User: How can a small protein grip a site that combines an exposed strand edge, greasy helix surfaces and scattered charges? The target is an integrative and conjugative element protein from Bacilli, possibly one domain of it.

Target: MRSHLGVRLSYEAKYYLESIQALIQEKLDAKINEQDVENLEKATKSYLKEIDNELGATSVTLILKASASSILEEAFEKTKSLSLKDWHKLDNEMKHSISSIPKDKDVGTLSVRFFLENSIITSLEGYQKEFMTSEMVRQVRLSYVIKLVIFGYYKEIMQ

Starting 64-residue minibinder: MAKFTLEEIIEAVKKQLGKGRKVDIEVLRKKVDEEKGTVEYTLRTKGFPNYSVELIIAAPMPKQ

The predicted pose of the binder on its target:
């Protein structure tokens, strides 16, 4: 079961996320079989007609999108086995990579509303405590956890 | 005069797209076009790695 999670991302997090979206969308567009999509549209329409014959006039359009929520869920799955040492190394790498990010790219709005599995939300919230050092008074911000998770996936997929 | 509900559309989408996979449906938008006599739903499915399937479903409005 999934729930919405609203987060204001940093520019860097949005840049990583949109870079992944662009790559995945390009791969999807190259792989999409138009006949398979049309067949799914027709099948969905036919099922609606079985429910109610007047729904036979329904039109159905299918669009496959590299979505922020699906990418974050995959980023979580690909990084969940990392040790705390691995996370600290990744965080250090992320901080050193900031100078490589284009400063003038328009990444759009920084507010993102994710739609995530509840177990993943719970795990990300758990990372807020797990990533604390002994010197910290407060938990790591959820937006920072999300940035680090996205960056981990960004390194893997953009190489 | 037959009626359908958003729940019936959601179940249809789950059945056709889910096929052996559990998916969740997010309703992004409902738009009524009174001139055309249609209601348009924008739905997003979740349960696929890296992507979602968005559906734009335009159905006739139920008659009174």
């Amino acid at each position: 079961m999934r729930s919405h999670l609203g987060v204001r991302l940093s520019y860097e997090a949005k840049y990583y996320l949109e870079s992944i979206q662009a790559l995945i969308q390009e791969k999807l567009d190259a792989k999409i079989n138009e006949q398979d999509v049309e067949n799914l549209e027709k099948a969905t329409k036919s099922y609606l007609k079985e429910i109610d014959n007047e729904l036979g006039a329904t039109s159905v359009t299918l669009i496959l999108k590299a979505s922020a929520s699906s990418i974050l869920e995959e980023a979580f799955e690909k990084t969940k086995s990392l040790s705390l040492k691995d996370w600290h190394k990744l965080d250090n790498e992320m901080k050193h990579s900031i100078s490589s990010i284009p400063k003038d790219k328009d990444v759009g709005t920084l507010s993102v509303r994710f739609f995530l599995e509840n177990s993943i939300i719970t795990s990300l919230e758990g990372y807020q405590k797990e990533f604390m050092t002994s010197e910290m008074v407060r938990q790591v911000r959820l937006s920072y956890v999300i940035k680090l998770v996205i960056f981990g996936y960004y390194k893997e997929i953009m190489q | 005069m037959a009626k359908f509900t958003l729940e019936e559309i959601i179940e249809a989408v789950k059945k056709q797209l889910g096929k052996g996979r559990k998916v969740d449906i997010e309703v992004l938008r409902k738009k009524v076009d009174e001139e055309k006599g249609t209601v348009e739903y924008t739905l997003r499915t979740k349960g696929f790695p890296n992507y979602s399937v968005e559906l734009i479903i335009a159905a006739p409005m139920p008659k009174q």

Expert: It has to satisfy backbone hydrogen bonds, cover nonpolar side chains and accommodate the charges, all in one pose. Every structure and outcome here is a computed prediction, with no experimental measurement behind it. Each trial makes one or two swaps in the binder and is compared with the parent sequence, the best design so far.

User: What happens with p.Phe4Met and p.Ala12Trp?

Expert: The pair scores below the parent sequence. Binder Phe4 originally rests on target Leu55, and Ala12 on target Tyr47 and Leu48, but the variant cannot be placed reliably. Tryptophan may crowd the helix contact, though either swap could be responsible.

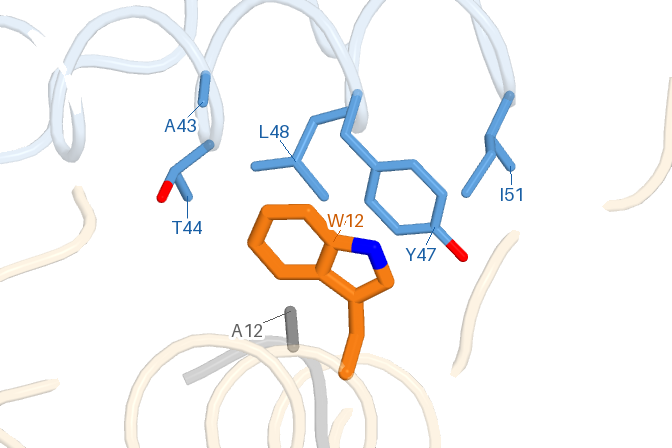
The p.Ala12Trp swap near target Tyr47, Leu48 and Ile51, with the old side chain gray, the new one orange and target residues blue. In every panel, a dashed line is a polar contact in that particular model; the text goes by what most predictions agree on, which may be fewer bonds.

User: And p.Asn50Thr?

Expert: It scores level with the parent sequence, which stays. In this binder loop, threonine still touches target Ile24 and Glu74 but gives up the hydrogen bond to Tyr153. New hydrogen bonds to target Ser67, from its backbone and from binder Lys46, may compensate.

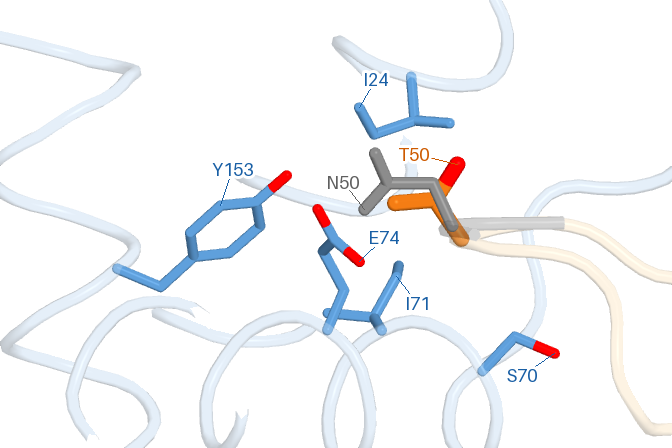
The p.Asn50Thr swap beside target Ile24, Glu74 and Tyr153.

User: What about p.Asp24Pro with p.Pro60Asp?

Expert: This trial scores below the parent sequence. Binder Asp24 starts with a salt bridge to target Arg2, and Pro60 lies against target Ala57; afterward, the docking is uncertain. Proline lacks an amide hydrogen and could disturb the binder's first strand, but its effect isn't isolated.

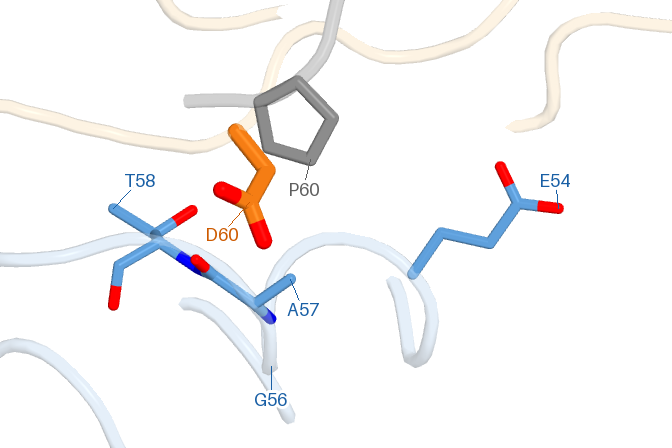
The p.Pro60Asp swap, overlaid on the earlier pose, near target Glu54, Ala57 and Thr58.

User: How do p.Asn50Gly and p.Ala58Ile fare?

Expert: They score about even with the parent sequence and are set aside. Glycine only grazes target Ile24 and Glu74 and loses the Tyr153 bond, suggesting that bond is dispensable. Binder position 58 keeps its backbone pairing with target Ser59.

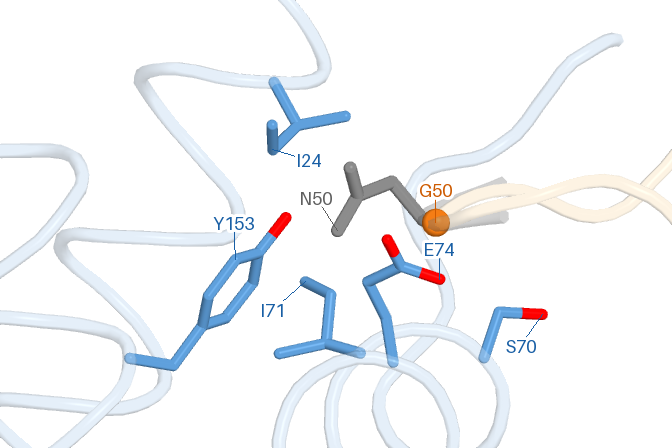
The p.Asn50Gly swap near target Ile24, Glu74 and Tyr153.

User: What do p.Asp24Glu and p.Ile57Leu do?

Expert: The result is roughly a tie, so the parent sequence stands. The longer glutamate keeps the salt bridge to target Arg2 and reaches the backbone of Met1 and Arg2, yet remains near the target's negative Glu117. Leucine covers target Val60 as isoleucine does, while binder Ala12 loses target Leu48.

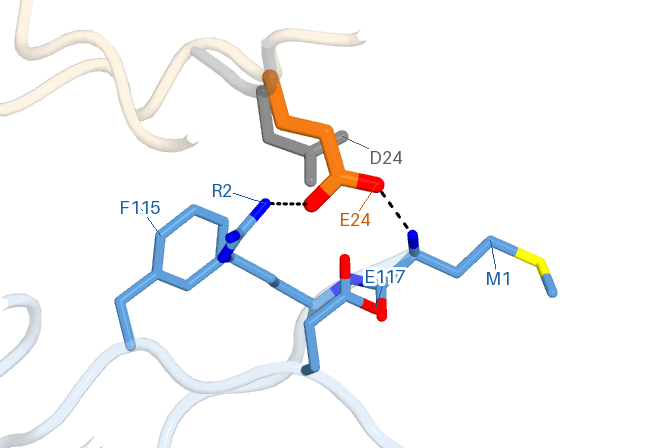
The p.Asp24Glu swap among target Met1, Arg2 and Glu117.

User: And p.Phe48Ser with p.Pro60Ser?

Expert: Together they score below the parent sequence. Beforehand, binder Phe48 just brushes target Ser70 and Pro60 meets target Ala57; with the serines, no dependable pose emerges. The original rings might support the binder's own shape, but these sparse contacts don't explain the drop.

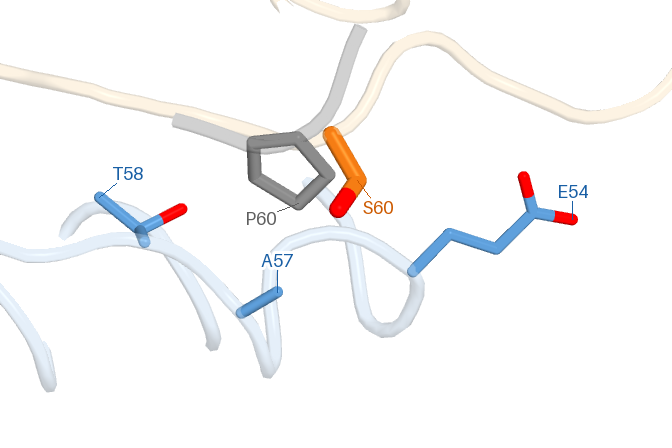
The p.Pro60Ser swap near target Glu54, Ala57 and Thr58.

User: How about p.Gln16Phe and p.Ser52His?

Expert: They score on a par with the parent sequence, and neither is kept. Phenylalanine adds target Leu40 and Tyr47 to glutamine's contacts with Ala43 and Thr44. Histidine retains the backbone bond to target Lys65 and leans on Lys65 and Ser67. Binder Asn50 gains a backbone bond to target Ser67, while binder Ala12 loses target Leu48. Extra contact brings no clear benefit here.

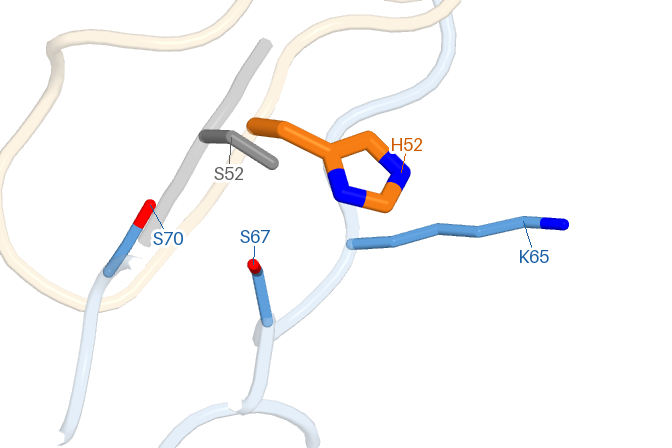
The p.Ser52His swap beside target Lys65, Ser67 and Ser70.

User: What comes of p.Asp24Gln and p.Gly47Glu?

Expert: That variant scores below the parent sequence. Binder Asp24 pairs with target Arg2 and Gly47 skims it, whereas the variant has no trustworthy placement. Losing the salt bridge or the loop glycine's flexibility could each matter.

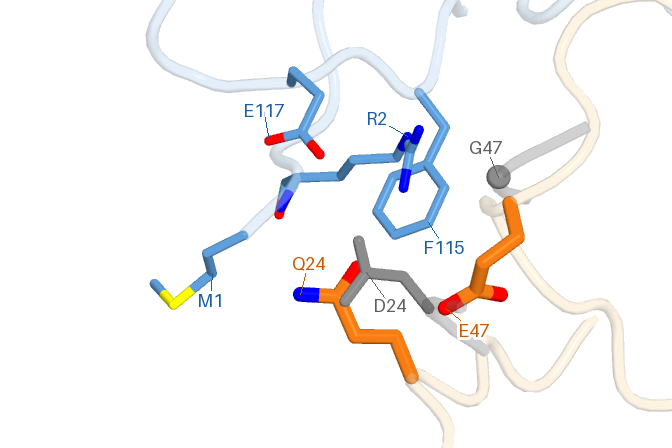
The p.Asp24Gln and p.Gly47Glu swaps, overlaid on the earlier pose, near target Arg2 and Glu117.

User: What about p.Val53Ile and p.Ile57Leu?

Expert: This pair scores above the parent sequence and replaces it. Both sit in the binder's third strand and keep their partners, target Leu64 and Val60 respectively, while binder Asn50 gains a backbone bond to target Ser67. Isoleucine's extra carbon may fill the space by Leu64 better. The earlier tie involving p.Ile57Leu fits that reading without proving it.

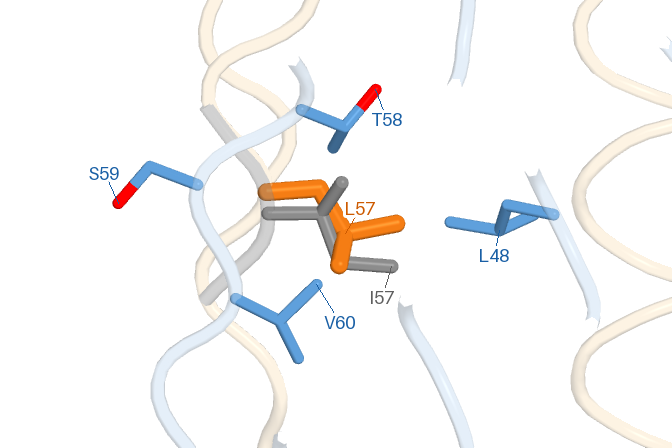
The p.Ile57Leu swap near target Leu48, Thr58 and Val60.

User: And p.Ala58Ile alone?

Expert: It scores level, leaving the parent sequence unchanged. The bond to target Ser59 runs through the backbone, so a larger side chain seems to add little. Elsewhere, binder Leu17 picks up target Leu40.

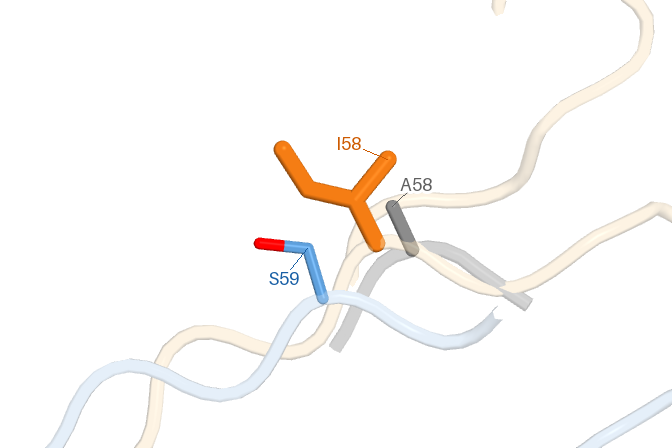
The p.Ala58Ile swap opposite target Ser59.

User: What if p.Lys46Tyr accompanies p.Ala58Ile?

Expert: The design then scores above the parent sequence, and both swaps carry forward. In the binder's second strand, lysine touches target Arg2 and Phe115; tyrosine keeps both and adds Ser69. Binder Ile53 gains target Leu62, and Asn50 loses its bond to target Ser67. Since p.Ala58Ile alone ties, tyrosine probably drives the gain, perhaps by replacing a positive charge beside arginine with an aromatic face.

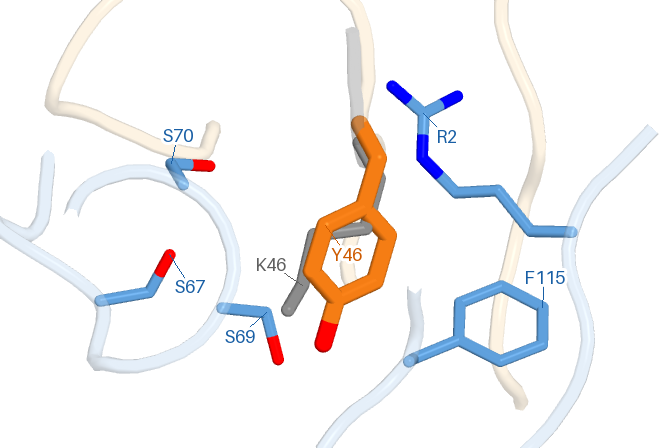
The p.Lys46Tyr swap beside target Arg2, Ser69 and Phe115.

User: How do p.Gln16Ala and p.Leu55Val compare?

Expert: They score above the parent sequence, so both are kept. On the binder helix, alanine retains target Ala43 and Thr44 and adds Tyr47; on the third strand, valine still meets target Leu62. Binder Ala12, Leu17 and Leu57 gain target Leu48, Leu62 and Thr58 respectively, though binder Ser52 loses a hydrogen bond to target Ser70. Smaller side chains may let the surfaces settle closer, but neither swap can be credited alone.

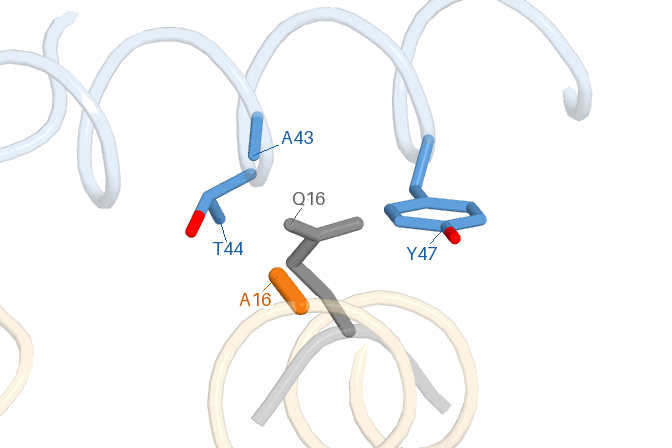
The p.Gln16Ala swap facing target Ala43, Thr44 and Tyr47.

User: And p.Lys3Asn with p.Ala16Leu?

Expert: This combination scores below the parent sequence. Asparagine exchanges packing against target Asp52 for a backbone hydrogen bond, and leucine loses target Ala43. Binder Phe4 and Ala12 lose target Asp52 and Leu48, and binder Glu54 loses its salt bridge to target Lys65. Bulk alone is a doubtful explanation, since the earlier variant with Phe16 ties.

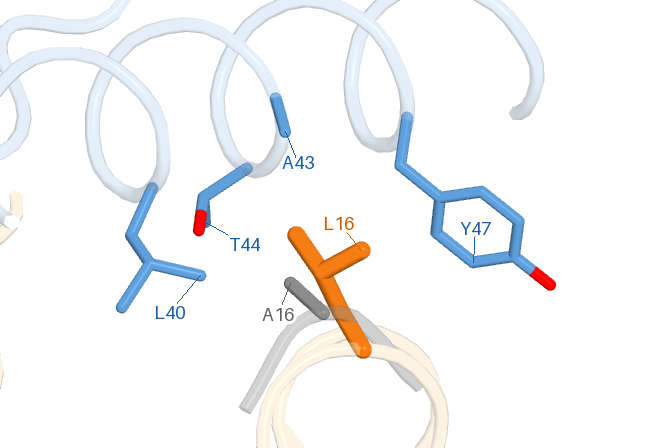
The p.Ala16Leu swap facing target Ala43, Thr44 and Tyr47.

User: What follows from p.Ile58Asn and p.Pro60His?

Expert: The design scores below the parent sequence. Asparagine preserves the backbone bond to target Ser59, but histidine finds no stable partner where proline rests on target Glu54. The salt bridge to target Lys65 goes too, as does binder Phe4's contact with target Asp52. Losing proline's rigidity may loosen the strand's end, although asparagine could contribute.

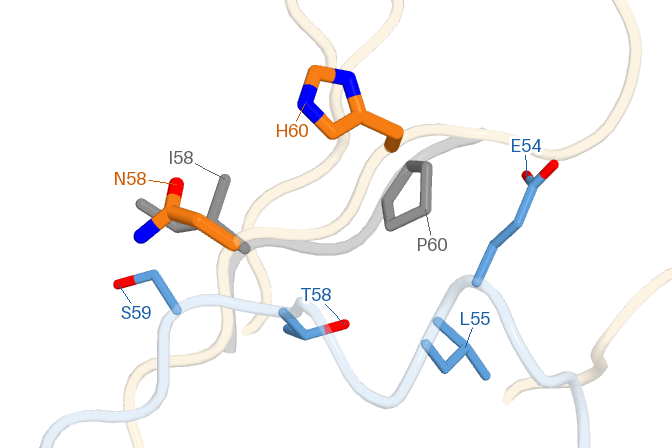
The p.Ile58Asn and p.Pro60His swaps near target Glu54, Thr58 and Ser59.

User: What does p.Asp24Gln do by itself?

Expert: It scores about the same as the parent sequence, so Asp24 stays. Glutamine trades the salt bridge with target Arg2 for hydrogen bonds to that residue's backbone and to target Glu117, where relief of charge repulsion may offset the loss. This points toward p.Gly47Glu in the earlier paired drop, although the parent sequence differs.

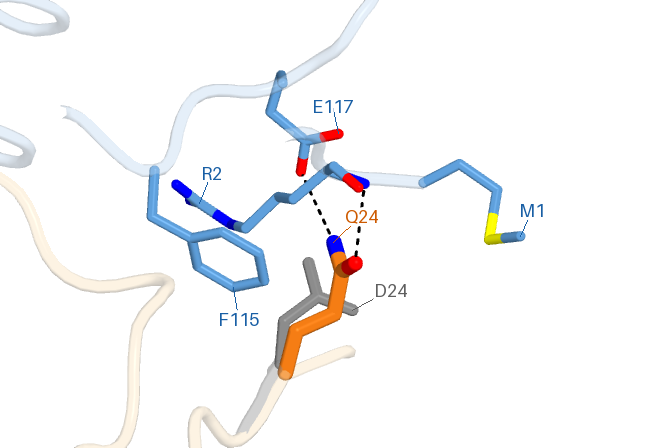
The p.Asp24Gln swap among target Met1, Arg2 and Glu117.

User: And p.Phe4Tyr?

Expert: Tyrosine scores above the parent sequence and is kept. This loop residue stays on target Leu55 but leaves Asp52, which gains a backbone hydrogen bond with binder Lys3. The added hydroxyl has no evident partner, so a shift of the loop is only a possible explanation.

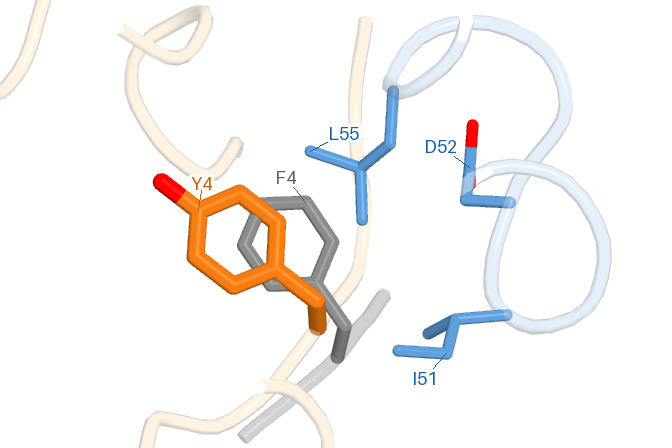
The p.Phe4Tyr swap near target Ile51, Asp52 and Leu55.

User: Which design ranks highest overall?

Expert: The one carrying p.Phe4Tyr, p.Gln16Ala, p.Lys46Tyr, p.Val53Ile, p.Leu55Val, p.Ile57Leu and p.Ala58Ile. It scores far above the start, with a confidently predicted interface.

Its sequence: MAKYTLEEIIEAVKKALGKGRKVDIEVLRKKVDEEKGTVEYTLRTYGFPNYSIEVILIAPMPKQ

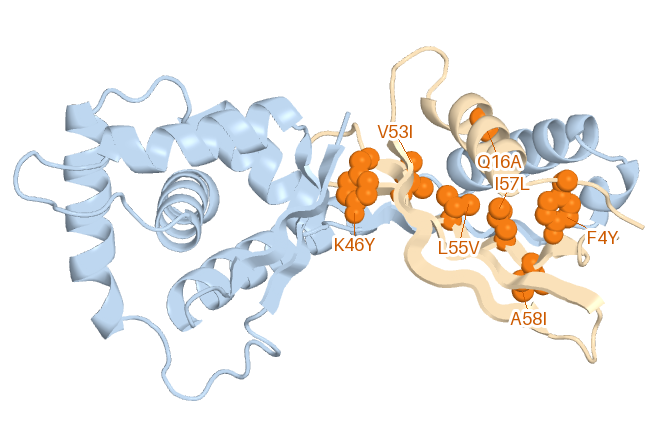
The whole final complex, with the target pale blue, the binder pale orange and side chains that differ from the start as orange spheres.

User: What does this target want from a binder?

Expert: The predictions favor a strand whose positions 52, 54, 56 and 58 pair with the backbone of target Lys65, Ile63, Thr61 and Ser59. Between them, the binder's aliphatic Ile53, Val55 and Leu57 cover target Leu64, Leu62 and Val60. They also favor alanines at binder positions 12 and 16 against the helix bearing target Tyr47, and tyrosines at 4 and 46 against target Leu55 and the Arg2 and Phe115 patch. Binder Tyr51 covers target Leu28, while binder Glu26 and Glu54 form salt bridges with target Arg113 and Lys65, though no trial varies these three.

Binder position 24 accepts aspartate, glutamate or glutamine, and 50 accepts asparagine, threonine or glycine. The predictions argue against replacing binder Pro60, Gly47 or Phe48, and against tryptophan at 12, leucine at 16 or proline at 24, with the caution that each of those warnings rests on paired swaps.